# Mutating a nanobody against a DUF7294 domain-containing protein

The target, a DUF7294 domain-containing protein: MGATQRTMTDALSHIFVNFSKRKVTLVDDEGYEKDVHWQFNSIGAEGFSETISQIQEIVDNDLITYCFAVK

The starting nanobody, numbered sequentially along the chain: QVQLVESGGGLVQPGGSLRLSCAASGFTFYYLYVGWYRQAPGKQRELVARFNPFGKEKYADSVKGRFTISGDNAKNTVYLQMNSLKPEDTAVYYCNAKVIGDDGSVGPKNYWGQGTQVTVSS

The two are predicted to dock like this:
Amino acid sequence: MGATQRTMTDALSHIFVNFSKRKVTLVDDEGYEKDVHWQFNSIGAEGFSETISQIQEIVDNDLITYCFAVK
Amino acid sequence: QVQLVESGGGLVQPGGSLRLSCAASGFTFYYLYVGWYRQAPGKQRELVARFNPFGKEKYADSVKGRFTISGDNAKNTVYLQMNSLKPEDTAVYYCNAKVIGDDGSVGPKNYWGQGTQVTVSS
């Protein structure tokens, strides 16, 4: 994974949560996107759920979009 | 692997200033938060200052107006400027990042540095 690095102080502009793909997409204020996927097993379900809960603690719901799209 | 290394601690008189640095190294990541905690002997580790993913700063009430968190993207480094230091600020200061961007095996990872000692004594 030699992707372009984002620094510790970069701001995220939006977060997409896709329940169908167990995926979170982070979008920064320059439009760069990062996808994070969780496995389709019990460990992945727990990790996905935990991540969503932690995001909801620190991010206004206006900045989170929940998706069920396959693509 | 992500590593966080703190520096800039030391001995300072009350009213003095110190600047802590936290250099991040490792692979590409995004954070849910990054910042500073501190722990005095026999006490629980407490939040001092952190960024959230949108760049908003949060400070403990005890340090508001005296401490400032900042970052330098070019150096992949987070700073804590500590002004008007008091004896009660004496603690080990830890850099902390909760990181998302792992390839999906588990939830967010919590990374801690080894700490840097700050001592404020008259």

All structures and binding outcomes here are computational estimates, and none has been measured.

## Step 1. Tyr30Asn/Pro108Ala

The binder's Tyr30 lies in CDR1 and Pro108 in CDR3. Their contacts are unknown, because the starting design has no reliable binding pose. Following these mutations, predicted binding is reduced. The variant has no dependable pose either, so contacts offer no explanation, and the starting design remains the incumbent, the best so far.

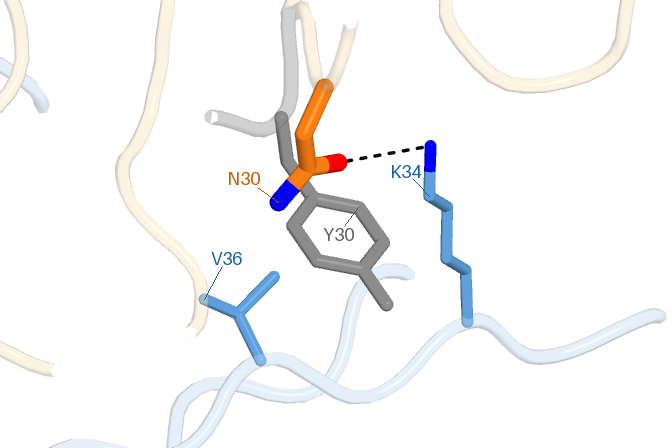
Tyr30Asn near target Lys34 and Val36, with the old binder laid onto the new pose, the old side chain gray, the new one orange and target residues blue. Each close-up shows one of several predicted models, with close polar atoms joined by dashes; the discussion ignores those that don't recur across predictions.

## Step 2. Asp102Glu/Val106Gly

Both mutations fall in CDR3, again without known contacts. Carrying them, the modelled complex appears more stable, and the variant becomes the incumbent. A credible pose emerges: Glu102 grazes target Val36, and the backbone of Gly106 hydrogen-bonds to target Trp38. Losing the branched valine may let the loop approach closely, though either mutation could be responsible.

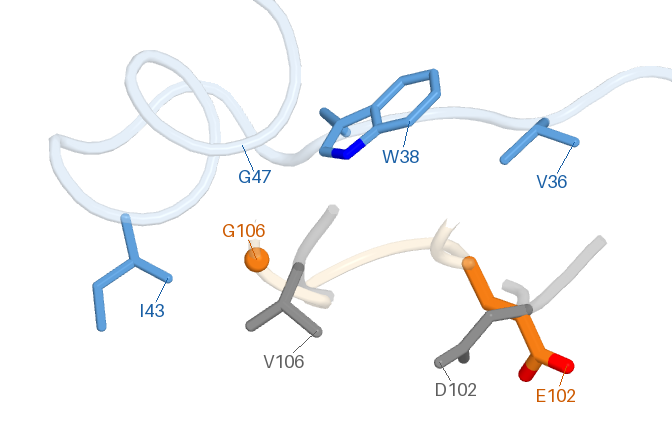
Val106Gly and Asp102Glu with target Val36, Trp38, Ile43 and Gly47.

## Step 3. Tyr30Gln/Tyr31Leu

In CDR1, Tyr30 packs against target Leu26 and Lys34, and Tyr31 against target Thr9. With these mutations engineered in, the target is expected to find the binder a looser partner. The pose becomes uncertain, perhaps because neither replacement offers the broad face of a ring. The incumbent stays.

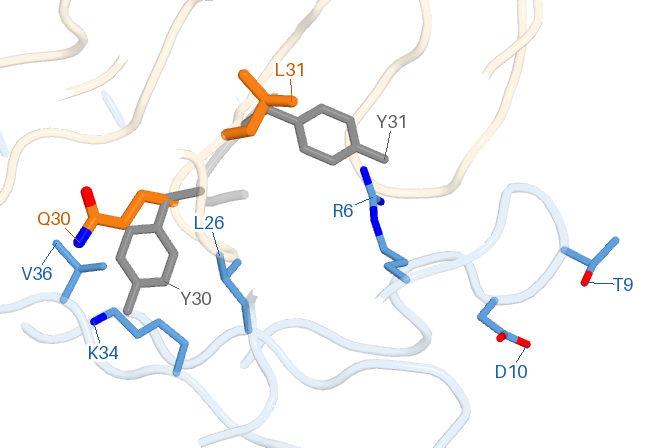
Tyr30Gln and Tyr31Leu with target Thr9, Leu26, Lys34 and nearby residues.

## Step 4. Phe54Ser/Ile100Ser/Gly104Asp

Phe54 in CDR2 nestles among target Leu12, Ser13, His14, Ile15, Val59 and Leu63. In CDR3, Ile100 packs against target Leu26, Val36, Trp38 and Thr51, while Gly104 brushes target His37, Trp38 and Gln39. Following these mutations, predicted binding is sharply reduced, and they are dropped. No reliable pose survives. Small, polar serines probably leave two largely hydrophobic patches unfilled.

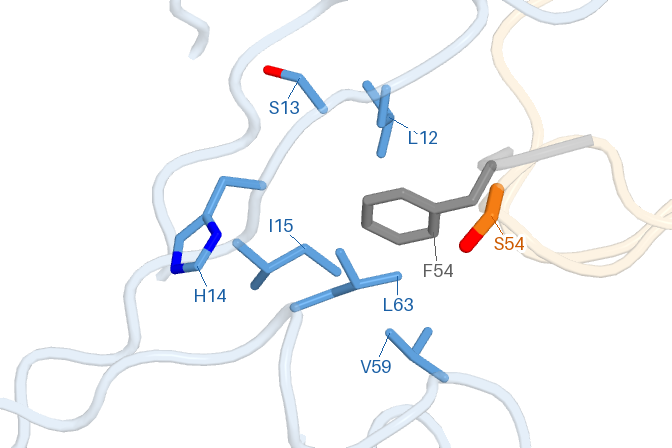
Phe54Ser, laid onto the earlier pose, with target Leu12, Ile15, Val59, Leu63 and their neighbors.

## Step 5. Val34Trp/Phe54Tyr/Gly107Asn

The binder's Val34 in CDR1 rests on target Met8, Phe54 occupies its pocket, and Gly107 in CDR3 skims target Gly47, Glu50 and Thr51. Carrying these mutations, the modelled complex appears far less stable than the incumbent, which is kept. The pose is no longer dependable. Each replacement adds bulk, and tyrosine may also push a hydroxyl into nonpolar surroundings.

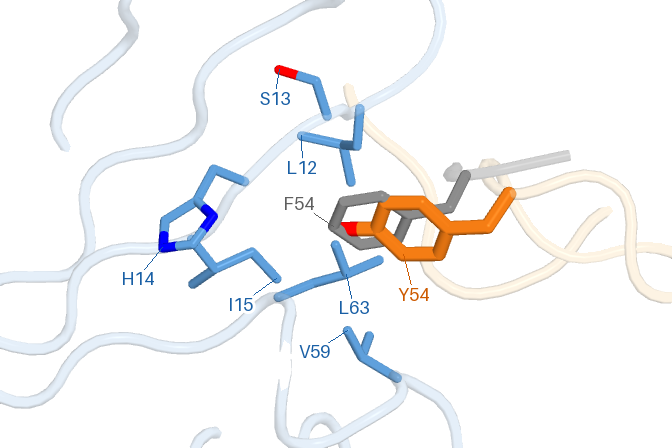
Phe54Tyr with target Leu12, Ser13, His14, Ile15, Val59 and Leu63.

## Step 6. Phe29Tyr/Gly101Leu/Gly107Asp

Here the old contacts are all light: Phe29 in CDR1 with target Thr7, Gly101 in CDR3 with target Val36, and Gly107 with the target helix around Glu50. If these mutations are introduced, the target is expected to find a looser partner, so the incumbent stands. No trustworthy pose remains. Position 107 may lack room for a side chain, and aspartate could also repel target Glu50.

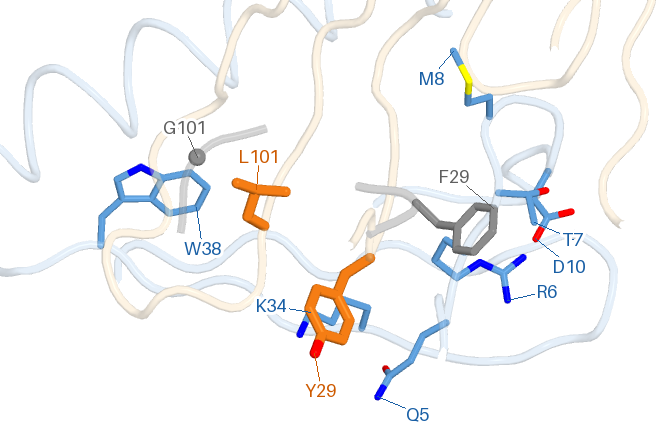
Phe29Tyr and Gly101Leu with target residues including Thr7, Met8, Lys34 and Trp38.

## Step 7. Thr28Trp

Thr28 in CDR1 has no consistent contact with the target. Following its mutation, predicted binding is enhanced, giving a new incumbent. Trp28 makes no lasting contact either, but the binder's Leu32 now packs against target Ile58. The benefit may be indirect, through the way CDR1 settles.

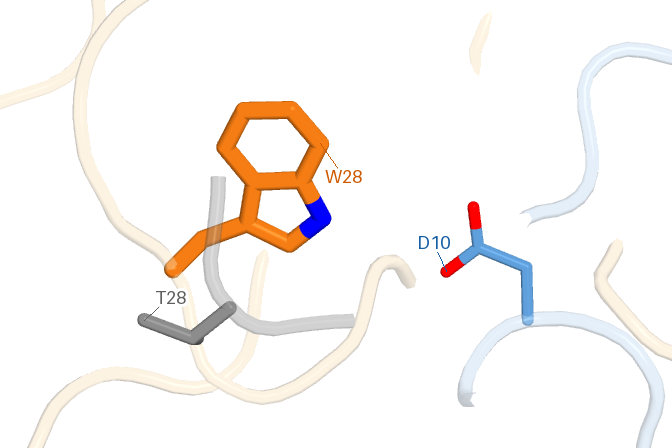
Thr28Trp with target Asp10.

## Step 8. Leu32Ile/Phe54Trp

The binder's Leu32 lies against target Ile58, and Phe54 sits in the pocket lined by target Leu12, Ile15, Val59 and Leu63. Carrying these mutations, the modelled complex appears much less stable, and the incumbent is retained. The pose cannot be placed with confidence. Both replacements are hydrophobic, so shape is the likely problem: isoleucine branches nearer the backbone, and tryptophan may overfill the pocket.

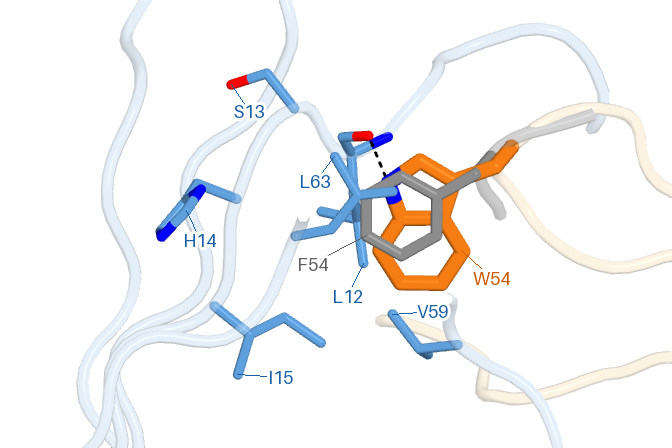
Phe54Trp with target Leu12, Ser13, His14, Ile15, Val59 and Leu63.

## Step 9. Pro53Asp/Gly104His

Pro53 in CDR2 packs against target Leu12, and their backbones share a hydrogen bond. Gly104 lightly touches target His37 to Gln39. With these mutations, the target is expected to find a far looser partner, and they are discarded. The pose is lost. Proline's rigid ring may hold CDR2 in shape, while aspartate would put charge beside a leucine.

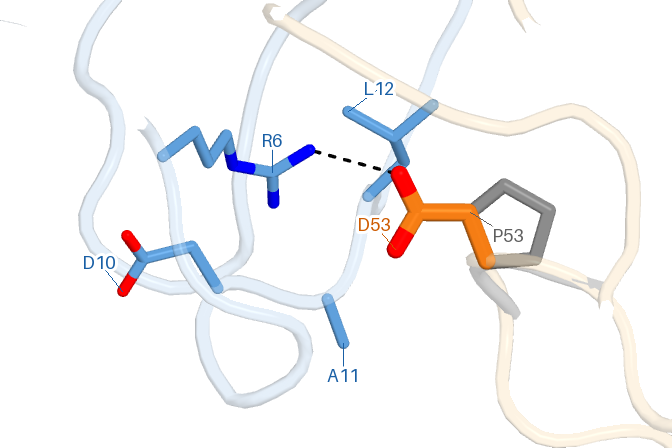
Pro53Asp with target Arg6, Asp10, Ala11 and Leu12.

## Step 10. Pro53Leu/Asp103Glu

Pro53 again starts against target Leu12, while Asp103 in CDR3 just reaches target His37. Following these mutations, predicted binding is greatly reduced, leaving the incumbent in place. Again there is no convincing pose. Hydrophobicity alone seems not to replace proline's geometry, although Glu103 may share the blame.

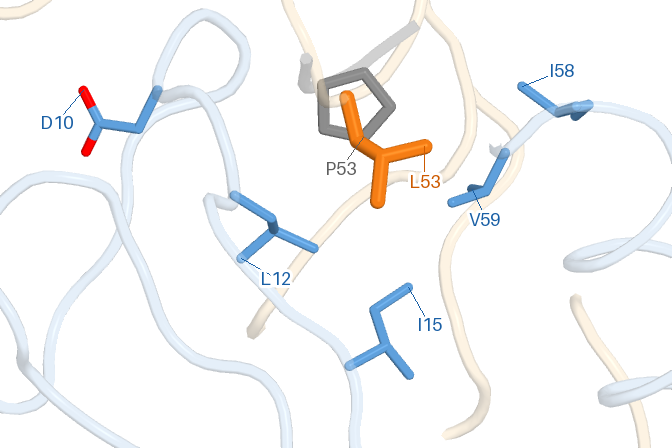
Pro53Leu with target Asp10, Leu12, Ile15, Ile58 and Val59.

## Step 11. Glu57Ile/Lys98Arg/Gly101Pro

Glu57 in CDR2 makes no persistent contact. In CDR3, Lys98 packs against and hydrogen-bonds to target Gln54, and Gly101 grazes target Val36. Carrying these mutations, the modelled complex appears more stable, and all three enter the incumbent. Contacts at these positions are unchanged, but the binder's Phe29 gains packing against target Leu12 and Asp28. Proline might stiffen CDR3 helpfully, but no mutation can be singled out.

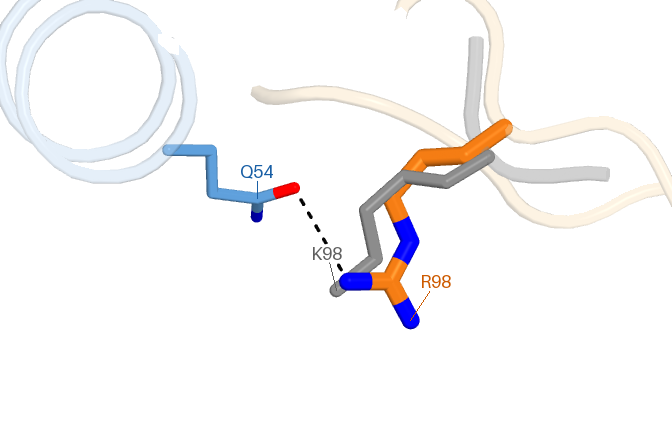
Lys98Arg with target Gln54.

## Step 12. Tyr30Leu/Tyr31Arg

Tyr30 covers target Leu26 and Lys34, while Tyr31 now packs against target Met8 and hydrogen-bonds to its backbone. If these mutations are made, the target is expected to find a looser partner, so the incumbent holds. Leu30 touches only target Leu26, and Arg31 keeps the packing without the hydrogen bond. Either loss could explain the decline.

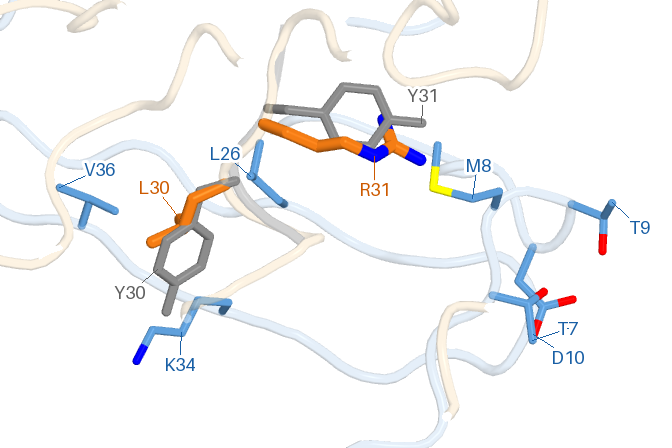
Tyr30Leu and Tyr31Arg with target residues including Met8, Leu26 and Lys34.

## Step 13. Tyr30Gln/Gly106His/Gly107Tyr

Tyr30 spans target Leu26 and Lys34, Gly106 makes its backbone hydrogen bond to target Trp38, and Gly107 skims the target helix. Following these mutations, predicted binding is strongly reduced, and none is kept. Gln30 retains only target Leu26, His106 loses the hydrogen bond, and Tyr107 packs against target Gly47 and Glu50. The binder shifts, and its Phe29 loses target Leu12, Leu26 and Asp28. Two rings replacing glycines may pry it out of position.

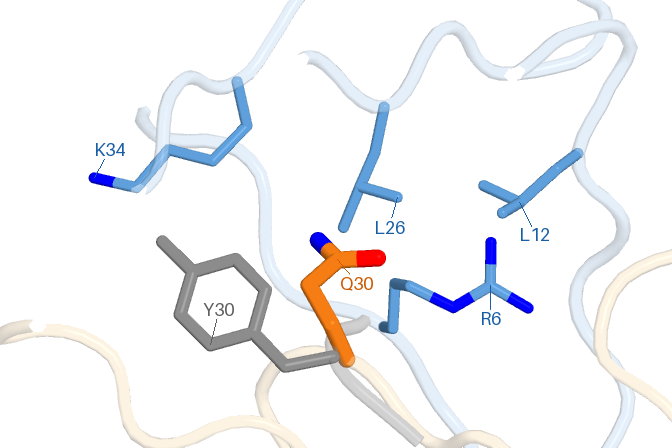
Tyr30Gln with target Arg6, Leu12, Leu26 and Lys34.

## Step 14. Phe29Leu/Leu32Pro

Phe29 lies against target Leu12, Leu26, Asp28 and Lys34, and Leu32 against target Gln54 and Ile58. Carrying these mutations, the modelled complex appears far less stable than the incumbent, which stays. No reliable pose is found. Leucine offers less surface than phenylalanine, and proline may distort CDR1.

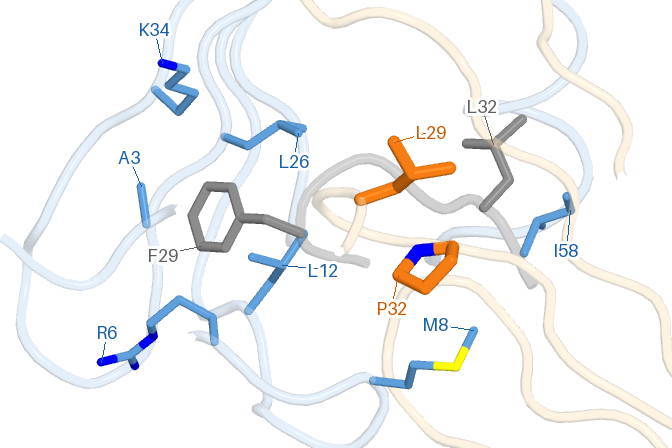
Phe29Leu and Leu32Pro, laid onto the earlier pose, with target residues including Leu12, Leu26, Lys34 and Ile58.

## Step 15. Tyr30Val/Tyr31Leu

The two tyrosines still engage target Leu26, Lys34 and Met8. With these mutations, the target is expected to find a much looser partner, and the incumbent is unchanged. Val30 keeps only target Leu26, Leu31 packs against target Met8 without a hydrogen bond, and the binder's Asn52 loses its packing on target Ile58. Aliphatic side chains seem to lack the tyrosines' reach and polar tips.

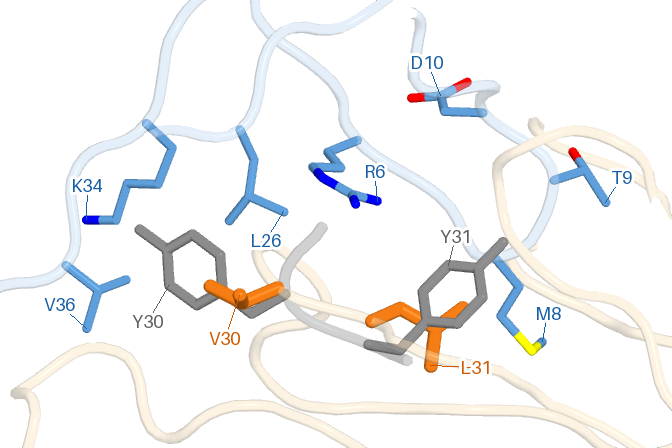
Tyr30Val and Tyr31Leu with target residues including Met8, Leu26 and Lys34.

## Step 16. Arg98Leu/Asn110Asp

In CDR3, Arg98 packs against and hydrogen-bonds to target Gln54, whereas Asn110 has no regular contact. Following these mutations, predicted binding is enhanced, and the variant becomes the incumbent. Leu98 keeps only the packing, and Asp110 stays clear of the target. The binder's Leu32 gains target Ile55, and its Phe51 gains target Met8. The hydrogen bond appears dispensable, and a compact leucine may allow closer seating, though Asp110 could also contribute.

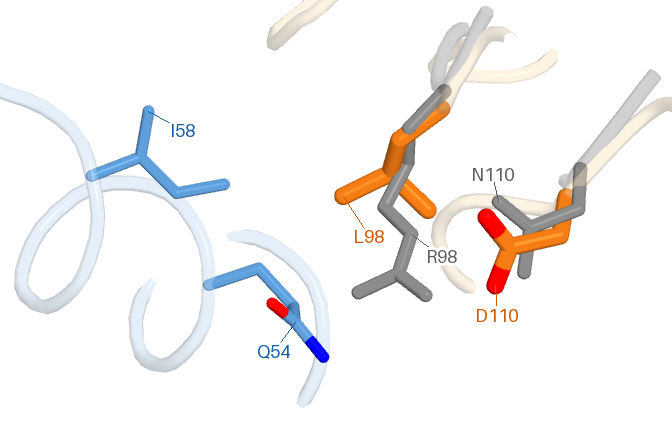
Arg98Leu and Asn110Asp with target Gln54 and Ile58.

## Step 17. Phe29Gln/Leu32Gln

Phe29 now contacts target Leu12, Asp28, Tyr32 and Lys34, while the binder's Leu32 sits on target Gln54, Ile55 and Ile58. Carrying these mutations, the modelled complex appears far less stable, and they are rejected. The pose becomes unreliable, plausibly because polar amides are poor substitutes in hydrophobic packing.

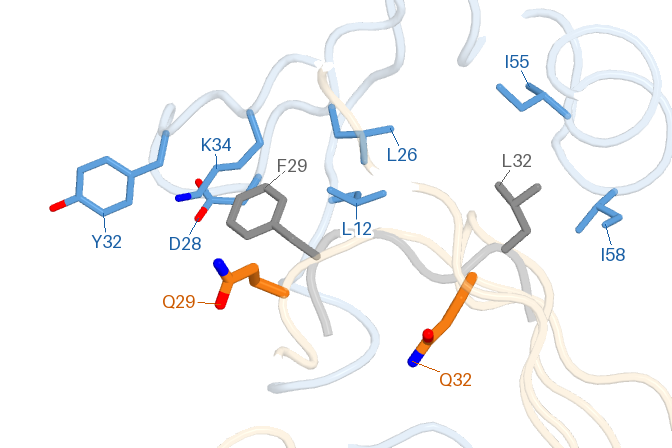
Phe29Gln and Leu32Gln, laid onto the earlier pose, with target residues including Leu12, Tyr32, Ile55 and Ile58.

## Step 18. Tyr33Leu/Ile100Phe

Tyr33 in CDR1 rests on target Ile58, and Ile100 on target Val36, Trp38 and Thr51. If these mutations are engineered in, the target is expected to find a far looser partner, so the incumbent remains. Leu33 keeps its contact, while Phe100 trades target Trp38 for Leu26. The pose shifts: the binder's Tyr30 leaves target Val36 for Arg6 and Leu12, Leu32 loses target Ile58, and Phe51 loses target Met8. The ring at 100 may fit poorly enough to displace the binder.

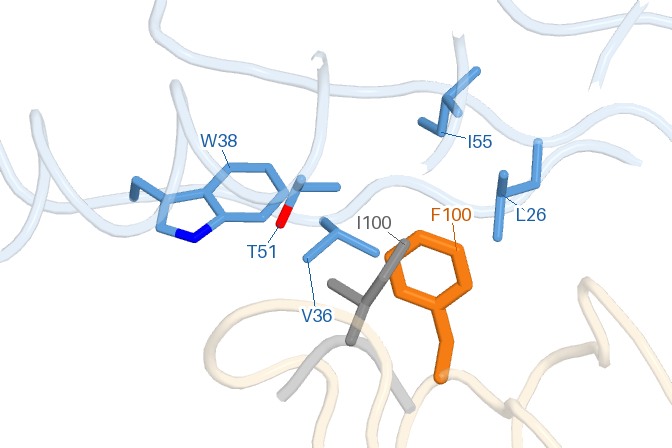
Ile100Phe with target Leu26, Val36, Trp38, Thr51 and Ile55.

## What this target wants

The best design comes from step 16 and carries Thr28Trp/Glu57Ile/Lys98Leu/Gly101Pro/Asp102Glu/Val106Gly/Asn110Asp. It has a confidently modelled interface and is predicted to bind far better than the start.

Its sequence: QVQLVESGGGLVQPGGSLRLSCAASGFWFYYLYVGWYRQAPGKQRELVARFNPFGKIKYADSVKGRFTISGDNAKNTVYLQMNSLKPEDTAVYYCNALVIPEDGSGGPKDYWGQGTQVTVSS

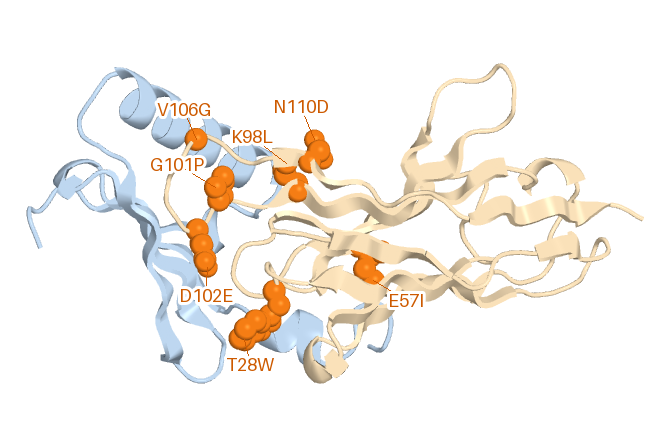
The final complex, with the target pale blue, the binder pale orange and side chains that differ from the start as orange spheres.

The predictions favor a largely hydrophobic, closely fitted interface. Only Thr28Trp was tried alone, so most preferences are inferred from combinations.

In CDR1, they favor aromatic Phe29, Tyr30 and Tyr31 over target Leu12, Leu26, Lys34 and Met8, with Leu32 and Tyr33 against target Ile58. In CDR2, they favor rigid Pro53 on target Leu12 and the plain ring of Phe54 in the neighboring pocket. The binder's Asn52 adds a hydrogen bond to the backbone of target Ile58, and Lys56 a salt bridge to target Asp60. Its Phe51 and framework residues Asn73 and Val78 gather around target Met8.

In CDR3, they favor aliphatic Leu98 on target Gln54 and Ile100 against target Val36, Trp38 and Thr51. Glycine suits positions 104, 106 and 107, with the backbone at 106 bonding to target Trp38, while Pro108 rests on the target helix.

The predictions argue against adding side chains at those glycines, removing the CDR1 rings, replacing Pro53, or changing the shape or polarity of the binder's Leu32, Phe54 and Ile100.